The starting design is a helical minibinder of 82 residues, modelled against a phage XkdN-like protein from Bacillota.

Target sequence: MSLTAFLKENVPNPFDEVNFVVSERFRDENGDPVAWKLRAMNPEKSLLSSDNAMCIDKKGNADFKVSAYYKNIVVNSVVFPNLYDKSLQDSYNVMSPDDLLNVMLNSREFNRLLKKCQEINGLDKDFDILKDEVKN

Starting binder sequence: SEAEMNAFRRRVAFALLDRVEREHPDADPRIARAIRRRIRAARTRADFAAIFNLLVPFLQDDEEGYRRRYRAATGLDPPASQ

Folding the sequences together gives this model.
Amino acid sequence: MSLTAFLKENVPNPFDEVNFVVSERFRDENGDPVAWKLRAMNPEKSLLSSDNAMCIDKKGNADFKVSAYYKNIVVNSVVFPNLYDKSLQDSYNVMSPDDLLNVMLNSREFNRLLKKCQEINGLDKDFDILKDEVKN
Amino acid sequence: SEAEMNAFRRRVAFALLDRVEREHPDADPRIARAIRRRIRAARTRADFAAIFNLLVPFLQDDEEGYRRRYRAATGLDPPASQ
């Protein structure tokens, strides 16, 4: 069995961009809504999304920042707009992609974007698998 | 070290599961038992990431939810947040 099936030139790109209109508030110079461009995270970014949410709370207890976890997933999945762009961050008077998301999007818009990011990363199915497992 | 990080990930995972069980006392206990078994068996970053993905939908990282849970458990207002 040769490795030909696995060579890069014979395999579709697993990180193809997905266009998604998060909000119609973002429009180009012609007044048309601008889609965001999203891409599935590579394995390292996916693992860092959860690791970077772990913390020690002010009482010294181990904790997990759910909001930070969700923002990590989004920041690591968004290709366009570039949430790290300094000019973009400056226009909202923030200095990080996390803070940018908090001021660019309302809760409904963020939740739509998060759900789409979870979907393209395959994070939306794990609980259904667990439910089926425990019934048996 | 990676061993120290896995120990920390396991501590976090157990703390989160305990919180989920407290906040959802009417949930099917078979789910929590299955997750606890997975936490005990976890050995890699990927094992823990999958566990956190299972748990986080049942949590809210918000101040008002935390204050409600604290009052329910103690009868007192919590200290001011950081």

The binder's first helix lies along the target's strands: F8 covers the target's M54, C55 and I56, while V12 and L16 meet its F64. On the third helix, F52 and V56 also reach the target's F64, and L54 faces its F127 and L130. The second helix follows the target's C-terminal helix. Among the charged contacts, the binder's R9 and R45 both form salt bridges with the target's D51. All structures and binding outcomes here are predictions, with no measured affinities behind them. Mutations always refer to the binder.

Round 1 combines R30N, A46I and D61N, and the modelled interaction is about as strong as before. N61 gives up the aspartate's hydrogen bonds to the backbone of the target's V66 and S67, and N30 only grazes the target's V134. Meanwhile I46 settles against the target's L47, and the binder's Q60 gains a hydrogen bond to the target's Y70. Gains and losses may cancel. The starting design remains the best design so far.

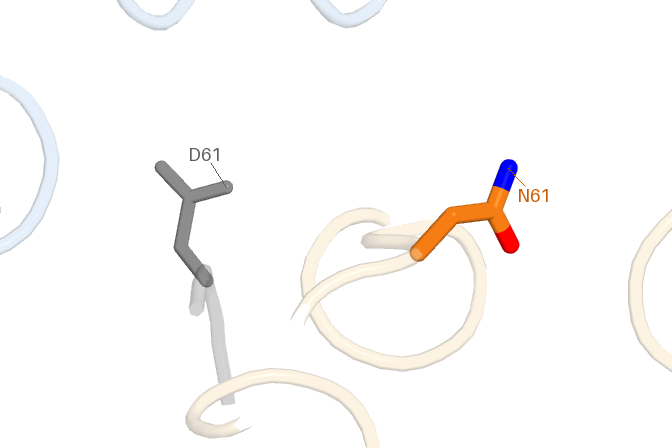
D61N with the old binder overlaid on the new pose, the old side chain gray and the new orange; target residues, blue in these close-ups, are too distant to appear. Dashes in these pictures mark polar contacts in a single prediction; the description keeps to bonds found in a majority of the models.

In round 2, R11L, F52T and V56W are predicted to weaken binding. The tryptophan reaches the target's I73, L114, Q118 and L123 but leaves its F64 and V66, and the binder shifts. T52 lacks the old ring's contact with the target's M54, and L11 scarcely reaches its A62. A bulky group at 56 may displace the helix, though the three changes cannot be separated. None is kept.

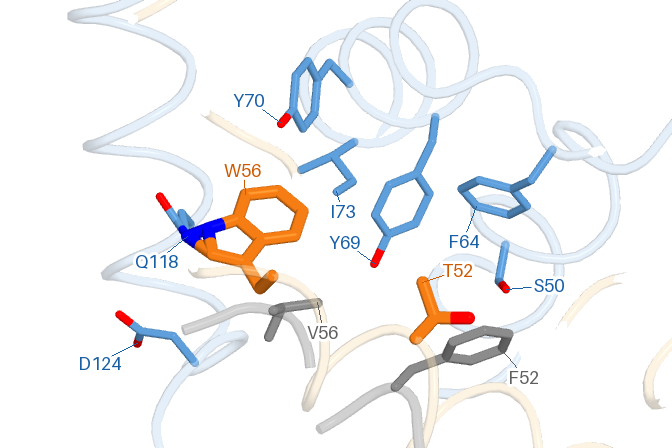
V56W and F52T, with the old binder overlaid on the new pose, near the target's F64, Y69, Y70 and Q118.

Round 3 brings A34P, L54T and V56D, and the design is far less likely to bind, by the model. No reliable arrangement emerges, so only the old contacts can guide us. Aspartate puts a charge where valine met the target's F64, V66, Y69 and Y70; threonine shortens the side chain facing its F127 and L130; and proline can disrupt the binder's second helix. Any of these could contribute, and all are dropped.

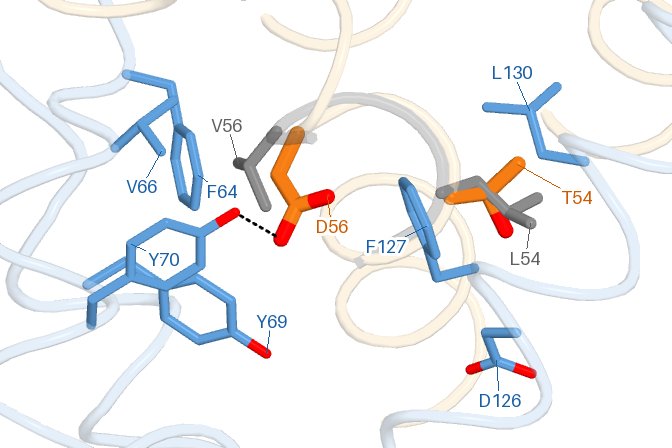
V56D and L54T with the target's F64, V66, Y69, Y70, F127 and L130.

Round 4 tests F52L alone, with little change in predicted binding. Leucine keeps the contact with the target's F64 but lets go of its M54. An aromatic ring therefore seems optional here, at least when the replacement is hydrophobic and fairly large. The best design so far retains F52.

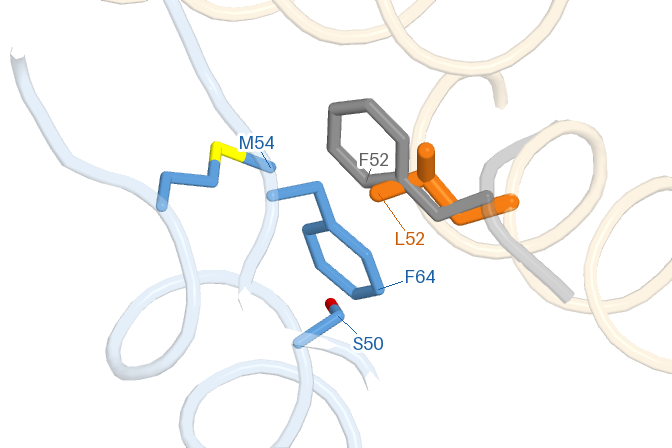
F52L beside the target's S50, M54 and F64.

With F8L, V56E and Q82N in round 5, the modelled interaction gets much weaker. The binder's placement becomes too uncertain to read new contacts. Q82 had no persistent contact to lose, whereas F8 covered the target's M54, C55 and I56. As in round 3, an acid enters the largely hydrophobic surroundings of position 56, where shedding its water would probably be costly. The set is discarded.

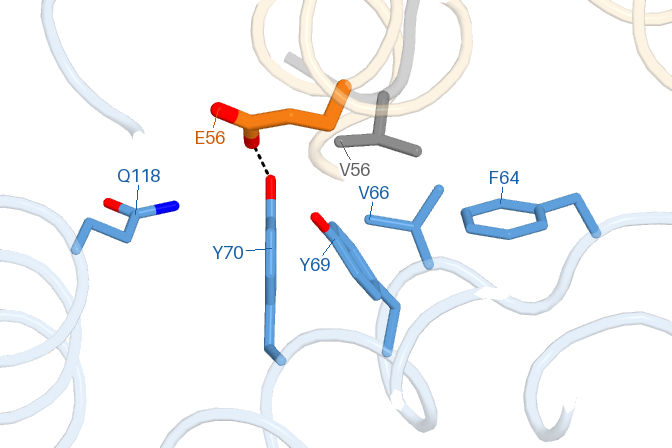
V56E among the target's F64, V66, Y69, Y70 and Q118.

The single mutation of round 6, R45F, is predicted to weaken binding. Arginine lay against the target's L47 while pairing with its D51. Phenylalanine keeps L47 and adds the target's P43 and E44, but cannot make the salt bridge. The binder also moves, and its V12 comes off the target's F64. This suggests that the arginine helps hold the binder in position, and it stays.

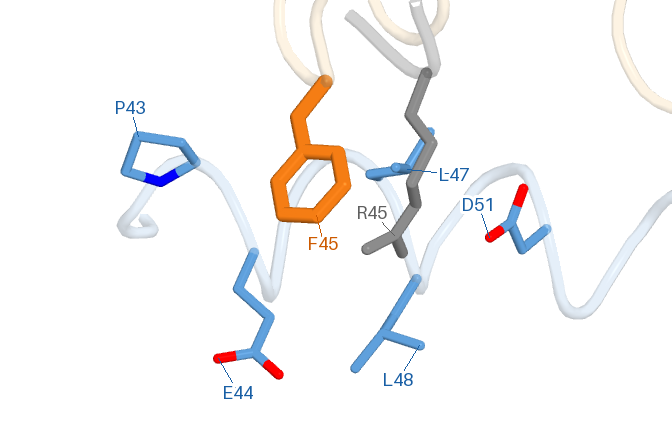
R45F near the target's P43, E44, L47 and D51.

Round 7 introduces V12N, A15V and L54M, leaving the design much less likely to bind, by the model. N12 still meets the target's M54 and A62 but loses its F64, and M54 of the binder loses the target's F127. V15 remains as marginal as the alanine was. A polar amide on a hydrophobic patch is a plausible liability, although this combination does not isolate it. Nothing carries forward.

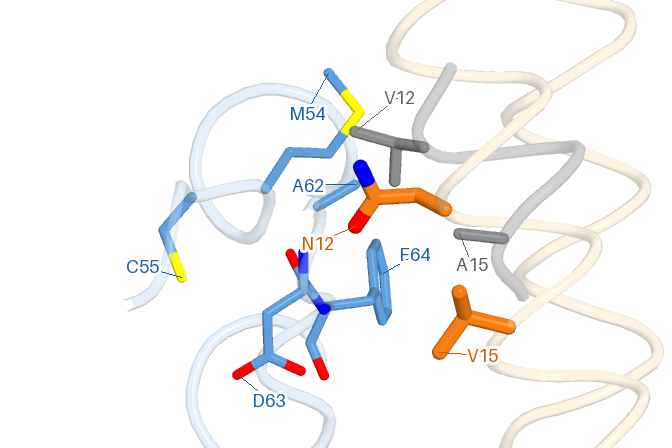
V12N and A15V facing the target's M54, A62, D63 and F64.

For N53I in round 8, the modelled interaction holds roughly steady. Asparagine hydrogen-bonded to the target's D126 and the backbone of its L123; isoleucine simply rests against both residues. Nonpolar contact may compensate for those bonds, whose net value can be small when water offers alternative partners. N53 is retained.

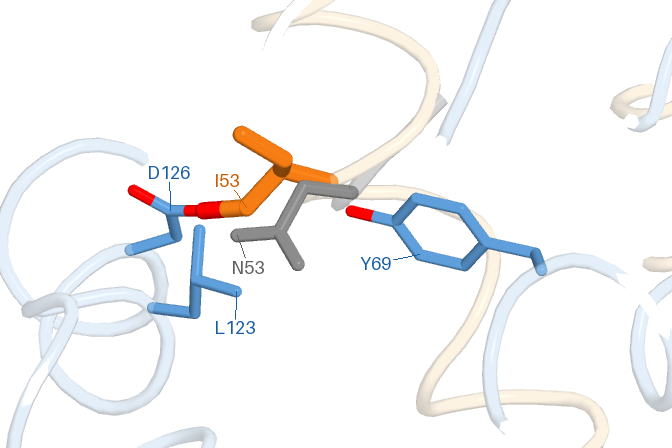
N53I beside the target's Y69, L123 and D126.

Round 9 joins I31W, I35F and V56D, which are predicted to weaken binding greatly. The model finds no dependable placement. Both isoleucines touched the target's L130, and larger rings might crowd that surface. This round also repeats the acid at position 56, so it cannot tell us whether the rings alone would be tolerated. All three are set aside.

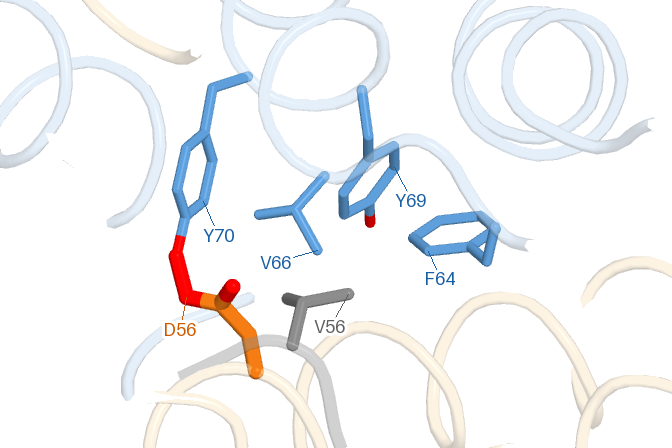
V56D with the target's F64, V66, Y69 and Y70.

In round 10, I35L, R38F and R45I make the modelled interaction far weaker. L35 preserves the contact with the target's L130, but both arginine replacements remove salt bridges. F38 trades the target's E133 for its I129, while I45 loses its D51 and lies against its P43 and L47. The binder shifts, as it did with R45F. New hydrophobic contacts apparently fail to replace the charge pairs, and the mutations are not adopted.

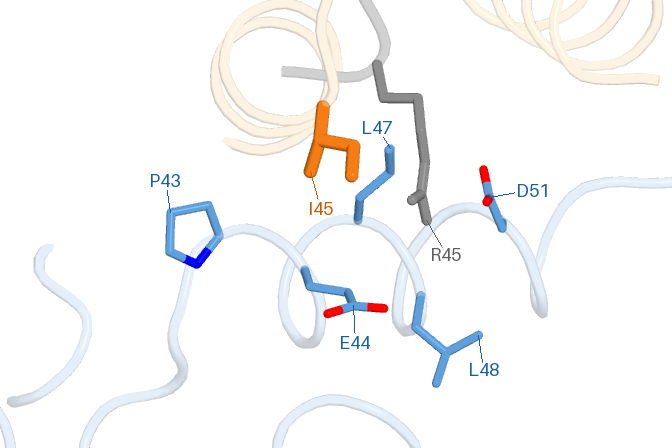
R45I near the target's P43, E44, L47 and D51.

After R9Q, F52W and V56M in round 11, the binder is far less likely to bind, by the model. Its position cannot be assigned with confidence. Glutamine removes a charge that paired with the target's D51, and the other mutations enlarge neighbouring side chains that both met its F64. Crowding is possible, but there are no trustworthy new contacts to check. The best design so far is unchanged.

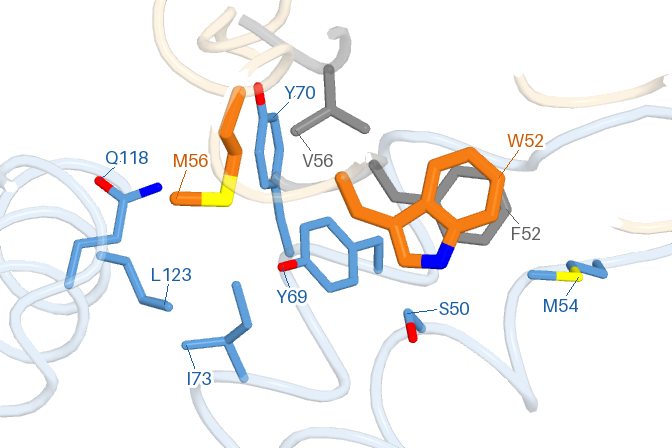
V56M and F52W with the target's S50, M54, Y69, Y70 and I73.

Round 12 makes only R9N, and the modelled interaction weakens sharply. Asparagine loses the salt bridge to the target's D51 and hardly reaches its M54. Other contacts along the first helix go too: F8 with the target's C55, R11 with its A62, and V12 with its F64. The effect thus seems to extend beyond the mutated residue. R9 stays.

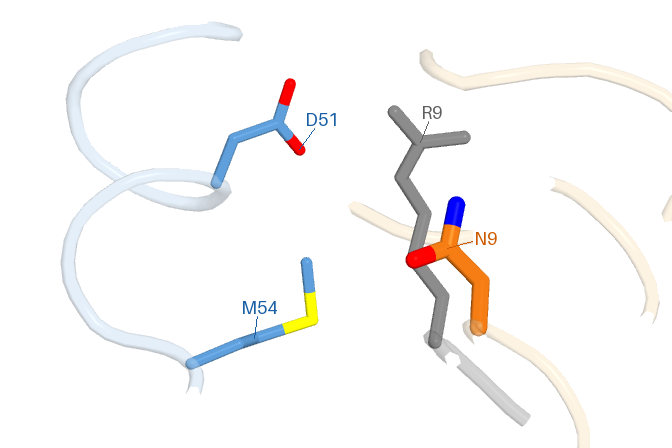
R9N opposite the target's D51 and M54.

Round 13 tries R9S, which leaves predicted binding about the same. Serine also lacks the salt bridge, yet it stays against the target's M54, and the binder's F8 gains the target's A62. Losing the charge therefore cannot by itself explain round 12. Keeping the first helix seated may matter more, though the contacts do not reveal why serine allows this and asparagine does not. The arginine is kept.

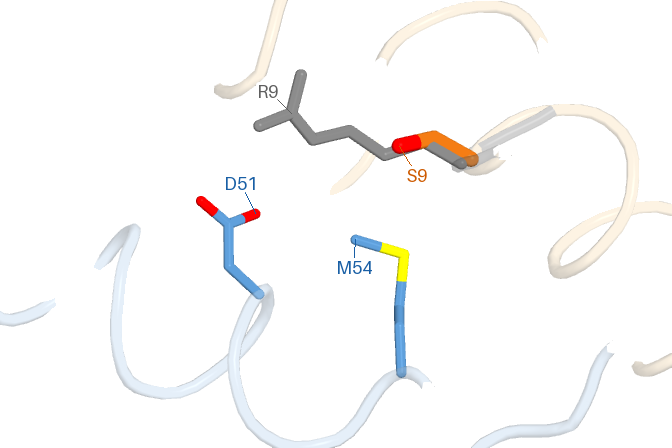
R9S opposite the target's D51 and M54.

R9Y, R11K and R30Q, in round 14, are predicted to weaken binding severely. No convincing complex is obtained. The original arginines contacted the target's D51 and M54, its A62, and its V134, respectively. A tyrosine might fit poorly at position 9, but the cause remains unresolved, and none of the changes is taken up.

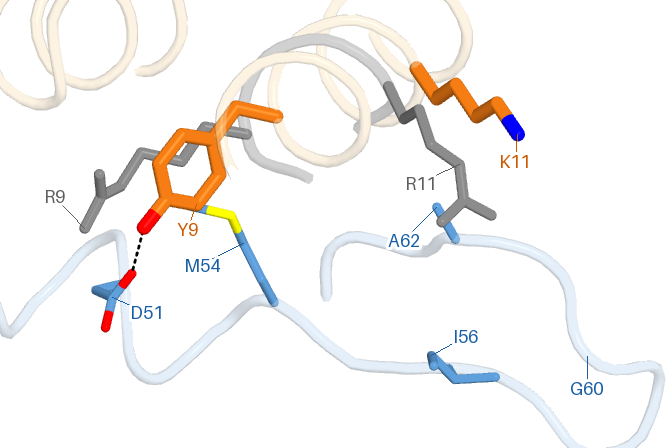
R9Y and R11K with the target's D51, M54, I56 and A62.

With A34I, R45Y and N53S in round 15, the modelled interaction becomes much weaker. I34 makes fuller contact with the target's L130 and V134, while S53 keeps a hydrogen bond to its D126 but loses its L123. Y45 behaves like the earlier phenylalanine, meeting the target's P43, E44 and L47 without the D51 bridge. Every replacement of R45 has now accompanied a shifted binder and weaker predicted binding, though only R45F was tested alone. This set is dropped.

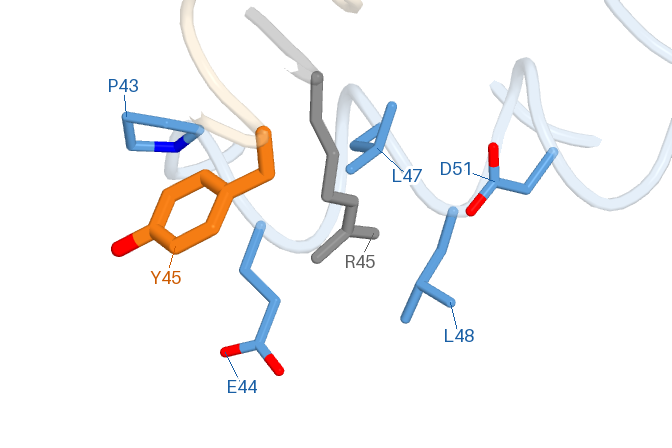
R45Y near the target's P43, E44, L47 and D51.

Round 16 tests V12A, and the design is about as likely to bind as before, by the model. Alanine retains the target's M54 and A62 but no longer reaches its F64. Since N12 lost that same contact, the outcome of round 7 more likely reflects the amide's polarity or the accompanying mutations. V12 remains.

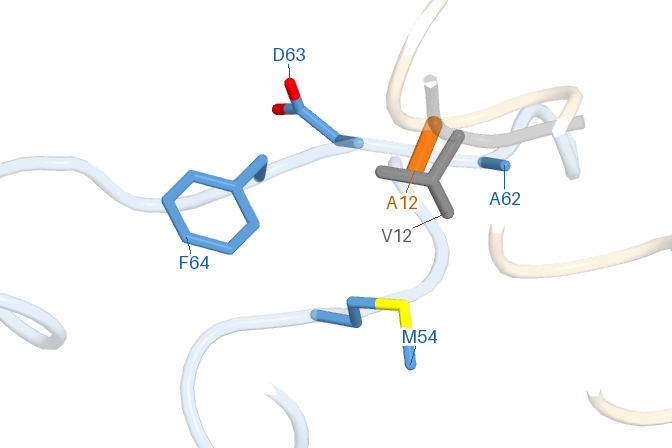
V12A facing the target's M54, A62, D63 and F64.

In round 17, A50G makes no appreciable difference to the modelled interaction. Alanine only brushed the target's D126, and glycine has no lasting contact, so there was probably little to lose. The starting sequence is still the best design so far.

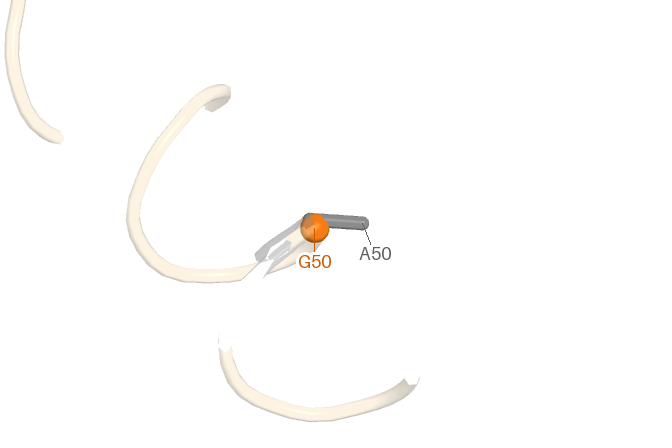
A50G, with no target residue near enough to be shown.

Round 18 introduces P57K, which is predicted to strengthen binding greatly. Proline merely skimmed the target's Y70. Lysine extends along the target's F127 and forms a salt bridge with its D124, a good match of a long, positively tipped side chain to a loop that is both aromatic and acidic. Removing proline also restores a backbone NH, which may help the third helix. Elsewhere, the binder's R19 gains a hydrogen bond to the backbone of the target's F64, and Q60 one to its Q118, while I31 loses much of its contact. The P57K variant becomes the best design so far.

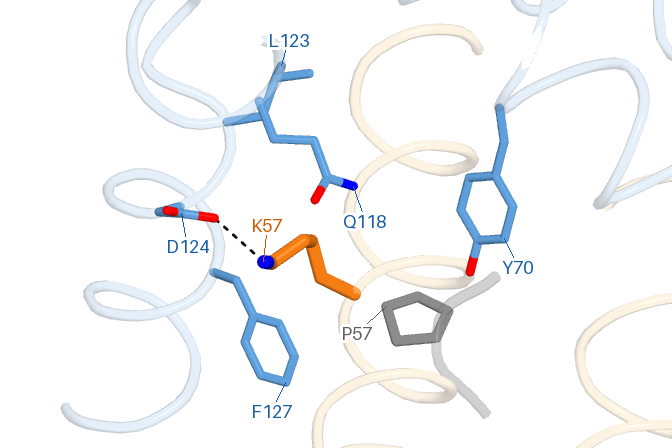
P57K among the target's Y70, L123, D124 and F127.

Round 19 adds L54F, V56A and A73L to that design, and the modelled interaction gets stronger. Where valine met the target's Y69 and Y70, alanine also reaches its V66, and the binder's backbone at 56 and 57 now hydrogen-bonds to Y70. F54 keeps the target's D126 and L130 but loses its F127, and the previously uninvolved position 73 just brushes its L130 and V134. The binder's N53 gains a hydrogen bond to the target's Y69, while R19 loses its bonds to the target. A smaller residue at 56 may let the helix sit closer, but no mutation can be credited individually. All three are kept.

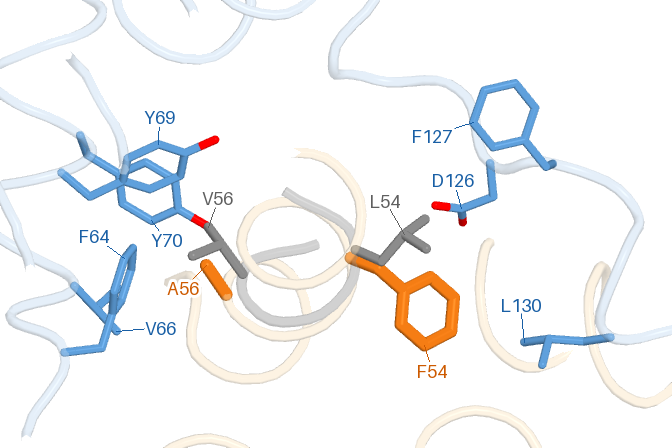
V56A and L54F with the target's V66, Y69, Y70, F127 and L130.

The best design overall carries L54F, V56A, P57K and A73L. It is far more likely to bind than the starting design, by the model, and its interface is predicted with confidence.

Final binder sequence: SEAEMNAFRRRVAFALLDRVEREHPDADPRIARAIRRRIRAARTRADFAAIFNFLAKFLQDDEEGYRRRYRALTGLDPPASQ

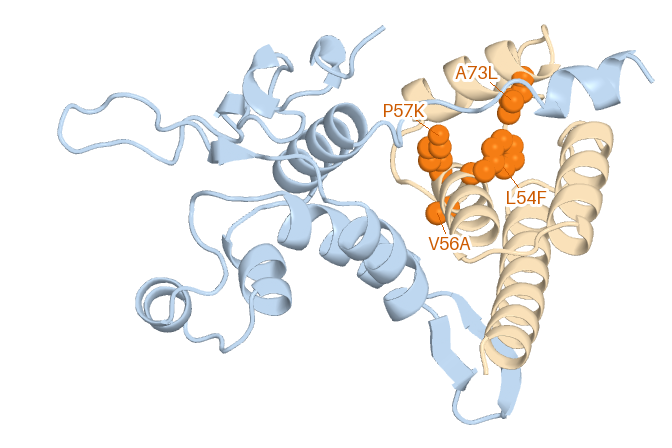
The final complex, with the target pale blue, the binder pale orange and the side chains changed from the start as orange spheres.

The predictions favor a binder that covers the target's M54 and F64 region with hydrophobic side chains, supplied here by F8, V12, L16 and F52. There is some latitude in size, since alanine at 12 and leucine at 52 are each tolerated. The binder's position 54 offers another hydrophobic surface to the target's L130. Against the target's V66, Y69 and Y70, position 56 appears best kept small and nonpolar: every design with an acidic or larger residue there fares worse, although each also carries other mutations.

The predictions also favor positive side chains facing the target's acids. Lysine in place of proline at 57 is the clearest single gain. It pairs first with the target's D124 and, in the final design, with its D126, so the acidic loop may matter more than one exact partner. Arginine at 45, which finally bridges the target's E44 and D51, is worth preserving, and hydrophobic or aromatic replacements are best avoided. At position 9, arginine and serine both serve, while asparagine is strongly disfavored.